# A nanobody against a Shewanella STAS domain

The target is a STAS domain-containing protein from Shewanella, and the sequence shown may be just one domain of it.

Target sequence: MAVQVERKANFLILTFSDELNIFTVREHWEVLMALRGEPVSQLLVDVSAVTDLDTAGIQLLAWFCHQLPVEESRQFLGGDNPVVSRLVTLFSPEAPSLAAWLGNQETQ

Starting nanobody: QVQLVESGGGLVQPGGRLRLSCAASGFTSNSYLMQWYRQSPGTERELVAAILSSGTILDYGDSVKGRFTISRDNAKTTVYLEMNSLKPEDTATYYCSAYVGARDYWGRGTQVTVSS

This is the structural model for those sequences.
Amino acid sequence: MAVQVERKANFLILTFSDELNIFTVREHWEVLMALRGEPVSQLLVDVSAVTDLDTAGIQLLAWFCHQLPVEESRQFLGGDNPVVSRLVTLFSPEAPSLAAWLGNQETQ
Amino acid sequence: QVQLVESGGGLVQPGGRLRLSCAASGFTSNSYLMQWYRQSPGTERELVAAILSSGTILDYGDSVKGRFTISRDNAKTTVYLEMNSLKPEDTATYYCSAYVGARDYWGRGTQVTVSS
């Protein structure tokens, strides 16, 4: 299922559910491309309902964090999701949270 | 089974103050979004404030900025809304809401009435 986009008053929520992997990244990418160029004040990315995540999925998240201008903050729900934390720990033992890992990838 | 229970509503004079509480239970994640909404009869619900379980504040509604403060006590799993300088326009049912895992959870609401 493609990523769900919900616009609250002053922040945007992106919710990934089920598979975020090589088989689904195209669907997600098409939705995320439509958001490109729309500046937001705050962004909340929810990965708490993801049941399958691979390298392609996490690279999509890193790519999108680079593409969307966010004026105030970018935050994550579900960094403690074992599916997510296990993969982050495997590829980056010194930065064991999703937020820290994505921050390093953005070269901010 | 997530449960959200609001308390602290009541009748207060203009210029007064109230503190609302939202006690949360039943979460399986320690990362979730908590929100306060309010609704007056004949209007749509409006976001009042939003805070993450980390303590990061995401938003205050424009009409309450500078007067209301959202905070949380993770040990008690409780979110607060401190309301100062209350105006008759703040009269509404205030709802606590939680968001995680593509689901919204709602409390039953607590009434706040600001009147002479």
């Amino acid at each position: 299922m493609a990523v769900q986009v919900e616009r609250k008053a002053n922040f945007l929520i992106l919710t990934f559910s089920d598979e975020l992997n090589i088989f689904t990244v195209r669907e997600h990418w098409e939705v995320l491309m439509a958001l490109r160029g729309e500046p937001v004040s705050q962004l909340l990315v929810d990965v708490s309902a993801v049941t399958d995540l691979d390298t392609a999925g996490i690279q999509l998240l890193a790519w999108f964090c680079h593409q969307l201008p966010v004026e105030e903050s970018r935050q994550f729900l579900g960094g403690d999701n074992p599916v997510v934390s296990r993969l982050v720990t495997l590829f980056s033992p010194e930065a064991p949270s999703l937020a820290a890992w994505l921050g390093n990838q953005e070269t901010q | 089974q997530v449960q959200l229970v609001e308390s602290g509503g009541g009748l207060v004079q203009p210029g007064g103050r109230l503190r609302l509480s939202c006690a949360a239970s039943g979460f399986t994640s320690n990362s979730y979004l908590m929100q306060w909404y309010r609704q007056s009869p004949g209007t749509e619900r409006e976001l009042v404030a939003a805070i993450l379980s980390s303590g990061t504040i995401l938003d205050y509604g424009d009409s309450v900025k500078g007067r209301f403060t959202i905070s949380r006590d993770n040990a008690k799993t409780t979110v607060y809304l401190e309301m100062n300088s209350l105006k008759p326009e703040d009269t509404a049912t205030y709802y606590c809401s939680a968001y995680v895992g593509a689901r919204d959870y709602w409390g039953r609401g607590t009434q706040v009435t600001v009147s002479s």

Residues are numbered sequentially along each chain, without an antibody numbering scheme. All structures here are computational predictions, and every outcome is calculated from the modelled interface rather than measured.

The starting design lies across the target's strands and adjoining loops. Its Leu33, Ala50, Leu52 and Leu58 cover a patch formed by target Phe11, Leu44 and Gln75, while CDR3 reaches target Ile13, Thr15, Asp46 and Ser48. Binder Ser29, Tyr37 and Asp59 hydrogen-bond to target Asp80, Lys8 and Asn10, respectively. Each design below is made from, and compared with, the best so far, called the reference.

1. Y99G, in CDR3, is predicted to bind much more weakly than the starting design. Tyr99 packs against target Ile13 and Asp46 and hydrogen-bonds to Thr15. With glycine, no reliable pose emerges. Removing the side chain probably both empties this site and loosens the loop.

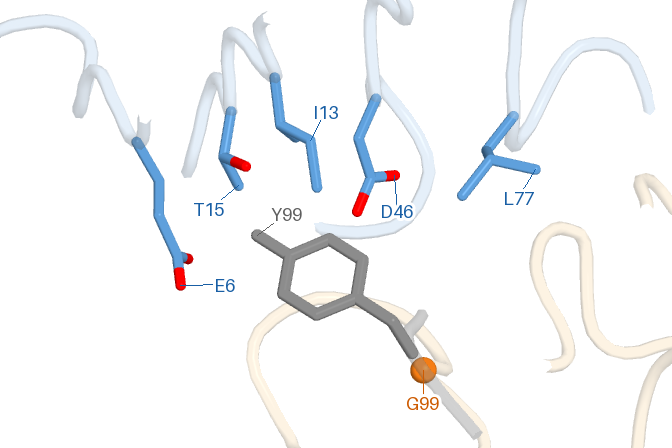
Y99G laid onto the earlier design's pose near target Ile13, Thr15 and Asp46, with the old side chain gray, the new one orange and target residues blue. In every panel, a dashed line is a polar contact in that particular model; some don't hold up in repeat predictions, and the text doesn't count them.

2. With G101R, also in CDR3, the nanobody is predicted to bind more tightly, and this design becomes the reference. The Gly101 backbone hydrogen-bonds to target Asp46 and Ser48, whereas arginine bonds to the backbone of Ser48. Elsewhere, binder Tyr99 gains a hydrogen bond to target Asp46 and binder Leu52 reaches target Leu77, though binder Leu33 leaves target Leu44. A long, flexible hydrogen-bond donor appears to suit this polar edge.

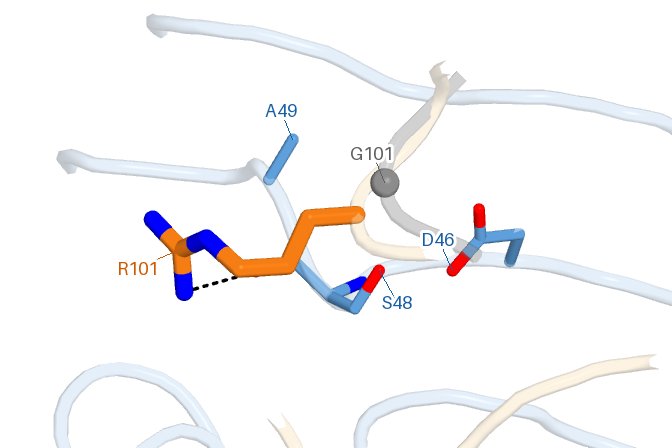
G101R beside target Asp46, Ser48 and Ala49.

3. R101F gives a design predicted to bind far more weakly. Arg101 hydrogen-bonds to the target's Ser48 backbone, which a phenyl ring cannot do, and the new complex cannot be placed with confidence. Since glycine also supports a pose, the rigid, nonpolar bulk may matter as much as the missing bond.

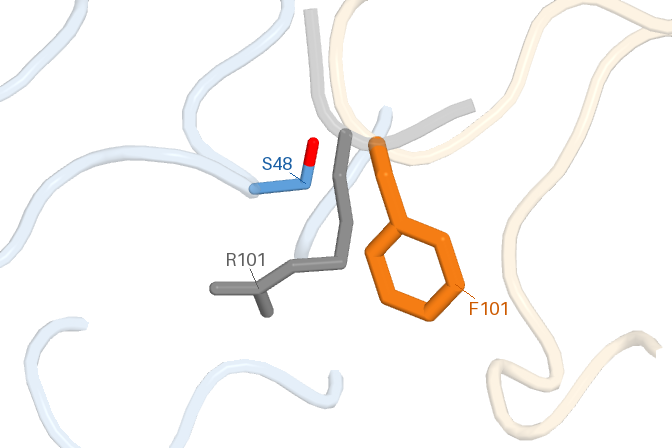
R101F next to target Ser48.

4. The CDR3 mutation Y99H is predicted to tighten binding and is carried forward. In the reference, tyrosine packs against target Ile13, Asp46 and Leu77 and hydrogen-bonds to Thr15 and Asp46. Histidine keeps just the Asp46 bond, while binder Leu33 returns to target Leu44. A smaller polar ring may let the surfaces settle together while still engaging the carboxylate, as glycine cannot.

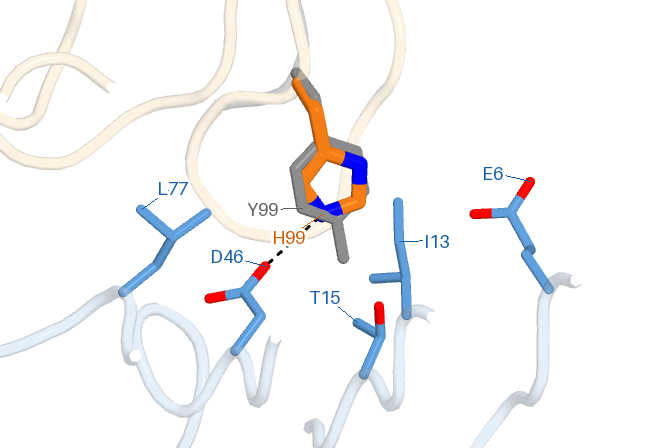
Y99H among target Ile13, Thr15, Asp46 and Leu77.

5. Much weaker binding is predicted for L58H, in CDR2. Histidine retains the backbone hydrogen bond to target Gln42 but gives up leucine's packing on Phe11. Binder Leu47 also shifts from target Phe11 to Ala9, and binder Tyr37 loses its bond to target Lys8. New contacts, including a salt bridge from binder Asp104 to that lysine, do not compensate, suggesting that nonpolar cover for Phe11 matters more.

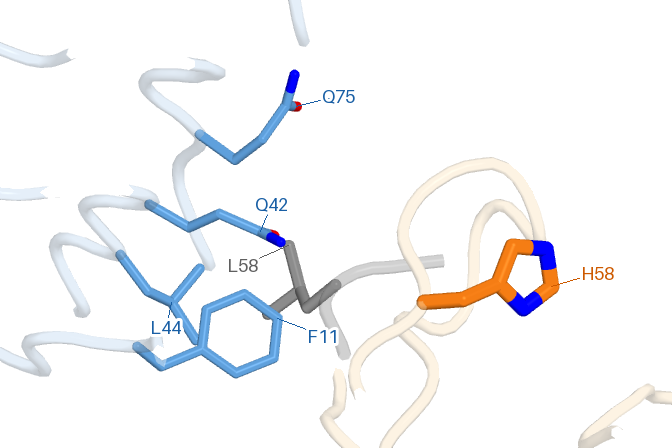
L58H near target Phe11, Gln42, Leu44 and Gln75.

6. A50L, in CDR2, is also predicted to bind much more weakly. Ala50 rests against target Phe11, yet the larger leucine makes no consistent target contact. Binder Leu33 and Leu47 lose Phe11 too, and Leu33 loses target Leu44, although binder Ser31 gains a bond to target Asp80. The extra volume probably props the surfaces apart.

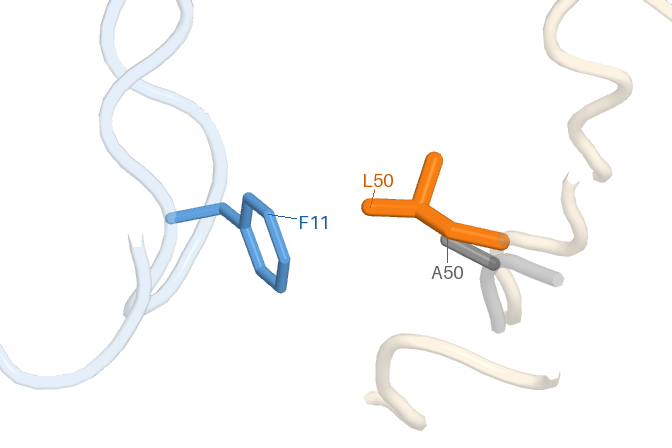
A50L beside target Phe11.

7. The CDR1 mutation S31F sharply weakens predicted binding. Ser31 lies against target Leu77 and hydrogen-bonds to the backbone of Gly78. Phenylalanine yields no dependable pose, perhaps because it lacks the hydroxyl and is too large for so close an approach.

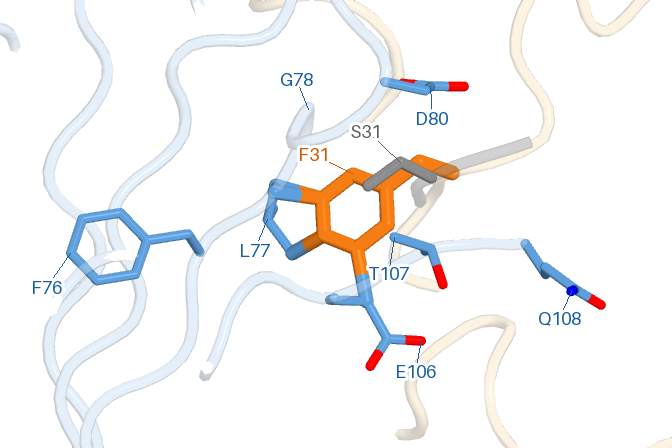
S31F near target Leu77, Gly78 and Asp80.

8. S31T/Y32S, both in CDR1, is predicted to bind far more weakly. Threonine loses serine's packing and hydrogen bond, only grazing target Ser48, Leu77, Gly78 and Asp80. Position 32 merely brushes target Leu77 before and after. Even an added methyl may crowd position 31, but the loss of the neighboring ring could equally be responsible.

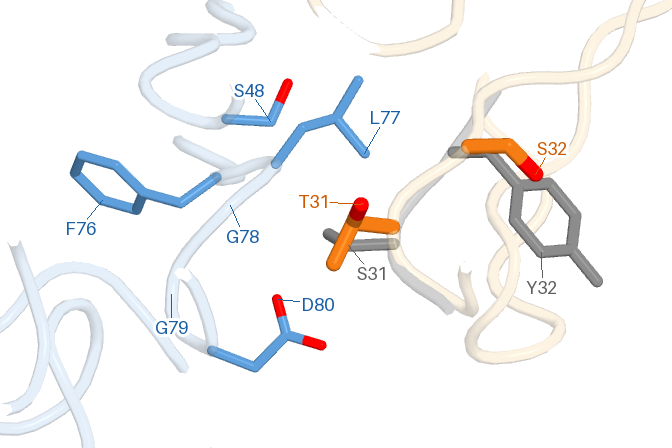
S31T/Y32S near target Ser48, Leu77, Gly78 and Asp80.

9. Y32W/L52V, spanning CDR1 and CDR2, is predicted to bind more tightly and becomes the reference. Trp32, like tyrosine, hardly meets target Leu77. Val52 keeps leucine's packing on target Leu44 and Gln75 but no longer reaches Leu77. Binder Ser54 and Thr56 now hydrogen-bond to target Gln75, with Thr56 also packing against it, while binder Leu33 leaves target Phe11 and binder Asp59 loses its bond to the target's Asn10 backbone. The shorter valine may let CDR2 move closer, although neither mutation can be credited alone.

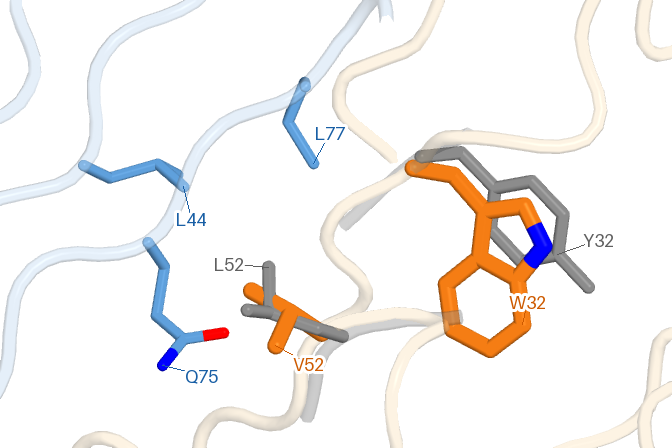
Y32W/L52V near target Leu44, Gln75 and Leu77.

10. For S29P/V52P, in CDR1 and CDR2, the prediction is much weaker binding. In the reference, Ser29 hydrogen-bonds to target Asp80 and Val52 packs against target Leu44 and Gln75. The double mutant has no trustworthy pose. Proline removes the hydroxyl at 29 and constrains the backbone at both sites, so either change could be responsible.

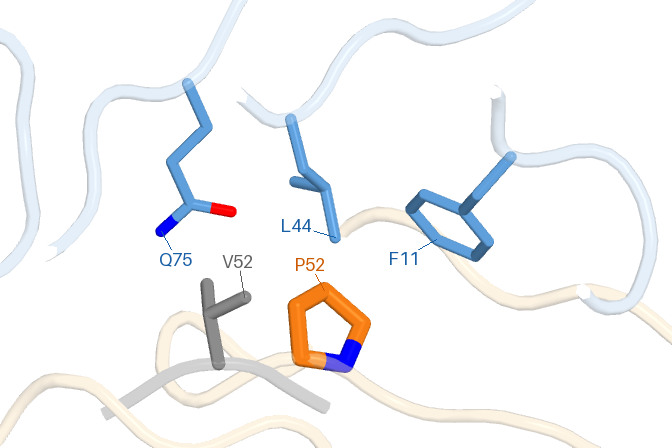
V52P near target Phe11, Leu44 and Gln75.

11. A102H, in CDR3, is predicted to weaken binding greatly. The Ala102 backbone hydrogen-bonds to target Asp46. Histidine loses this bond and packs against target Ala49 instead, while binder His99 loses the packing it has on target Thr15 in the current reference. The ring probably displaces the loop.

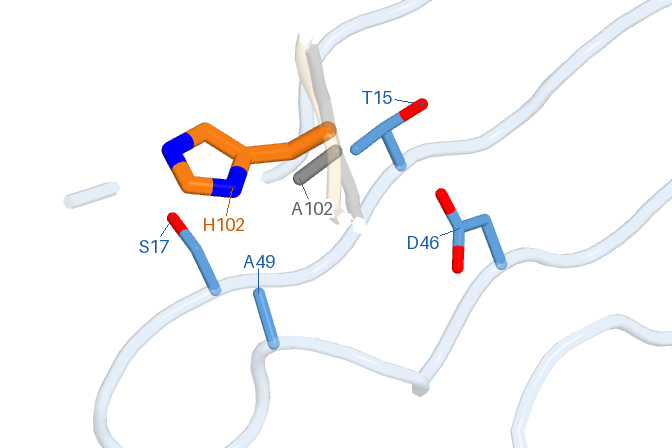
A102H among target Thr15, Ser17, Asp46 and Ala49.

12. A102T likewise leaves the nanobody predicted to bind far more weakly. Threonine packs against target Thr15, but the backbone bond to Asp46 again disappears. Farther away, binder Asn30, Tyr37 and Leu47 lose contacts with target Asp80, Lys8 and Phe11, respectively. Even a modest enlargement seems enough to shift the whole binder.

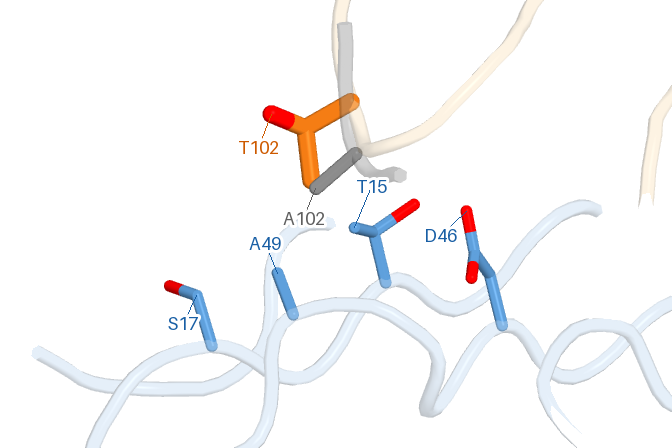
A102T among target Thr15, Ser17, Asp46 and Ala49.

13. S29I/A50E, in CDR1 and CDR2, brings a large drop in predicted binding, and the pose is uncertain. Isoleucine cannot supply the Ser29 hydrogen bond to target Asp80, and glutamate adds bulk and charge where Ala50 meets target Phe11. Crowding would agree with A50L, but the two effects cannot be separated.

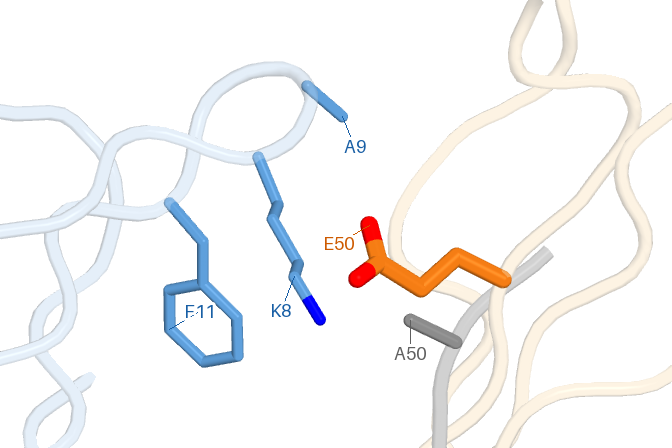
A50E near target Lys8, Ala9 and Phe11.

14. N30S/T56V, in CDR1 and CDR2, is predicted to bind about as tightly as the reference, which stays in place. Ser30 keeps asparagine's backbone bond to target Asp80 and exchanges packing for a further hydrogen bond there. Val56 packs against target Gln75, as threonine does, but cannot hydrogen-bond to it. The changes may cancel, or each may matter little.

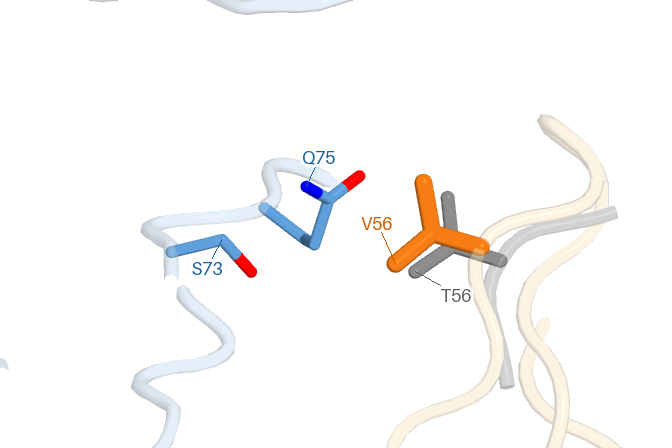
T56V beside target Ser73 and Gln75.

15. With Q35W, at the end of CDR1, the design is predicted to bind more weakly. Glutamine only skims target Lys8 and Phe11, whereas tryptophan packs against Lys8. Binder Leu33 and Leu47 gain contacts with target Phe11 and Ala9, but binder Tyr37, Val52 and Ile57 lose theirs with target Lys8, Leu44 and Gln42, respectively. The large ring appears to gain its place at the expense of the surrounding fit.

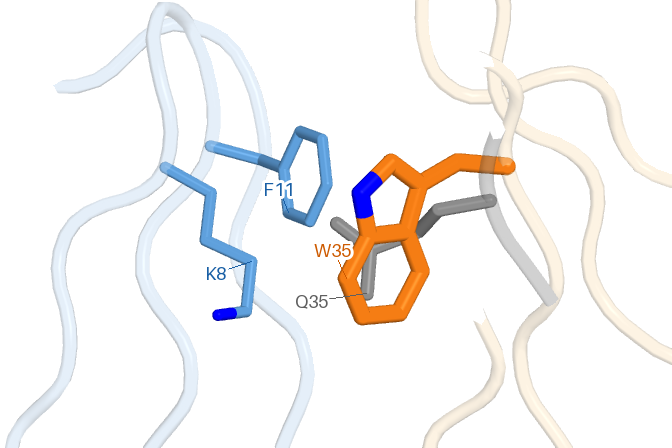
Q35W beside target Lys8 and Phe11.

16. A102I, in CDR3, is predicted to bind much more weakly. Isoleucine packs against target Thr15 and Ala49 but forfeits alanine's backbone bond to Asp46. Binder His99 loses its packing on target Thr15, and binder Arg101 its bond to target Ser48. Aromatic, polar and aliphatic replacements all break the same backbone bond, which points to size as the likely problem.

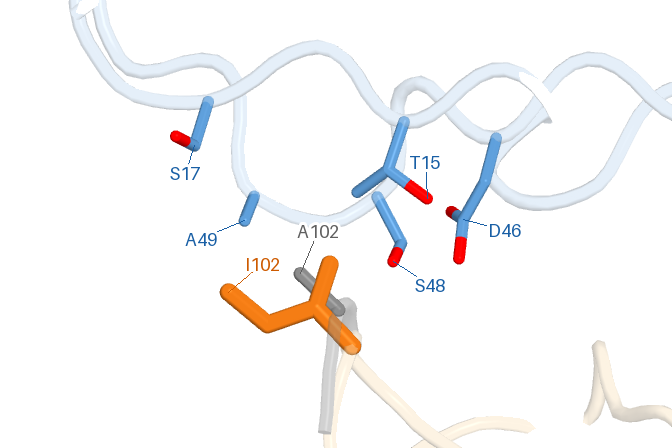
A102I near target Thr15, Asp46, Ser48 and Ala49.

The best design overall is design 9, carrying Y32W/L52V/Y99H/G101R. It is predicted to bind much more tightly than the starting nanobody, and its interface is modelled with confidence.

Final sequence: QVQLVESGGGLVQPGGRLRLSCAASGFTSNSWLMQWYRQSPGTERELVAAIVSSGTILDYGDSVKGRFTISRDNAKTTVYLEMNSLKPEDTATYYCSAHVRARDYWGRGTQVTVSS

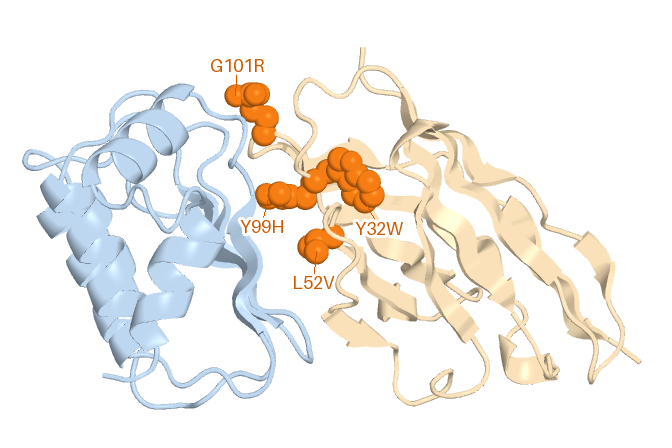
The whole final complex, with the target pale blue, the binder pale orange and side chains that differ from the start as orange spheres.

The predictions favor a close nonpolar fit over target Phe11 and Leu44, supplied by binder Leu33, Leu47, a small Ala50, Val52 and Leu58. Around it they favor hydrogen-bonding partners: binder Tyr37 for target Lys8, Asp59 for target Asn10, and Ser54 and Thr56 for target Gln75, although the Thr56 bond can be lost without a net predicted cost when N30S accompanies the change. Small polar residues at binder positions 29 to 31 suit the target's Leu77 to Asp80 stretch. In CDR3, the preferred arrangement is a compact polar ring at 99 and alanine at 102, both bonding to target Asp46, with arginine at 101 reaching target Ser48.

The models argue against added bulk at binder positions 31, 35, 50 and 102, glycine at 99, phenylalanine at 101 and histidine at 58. On this surface, a larger side chain that makes a new contact often disturbs the ones already there.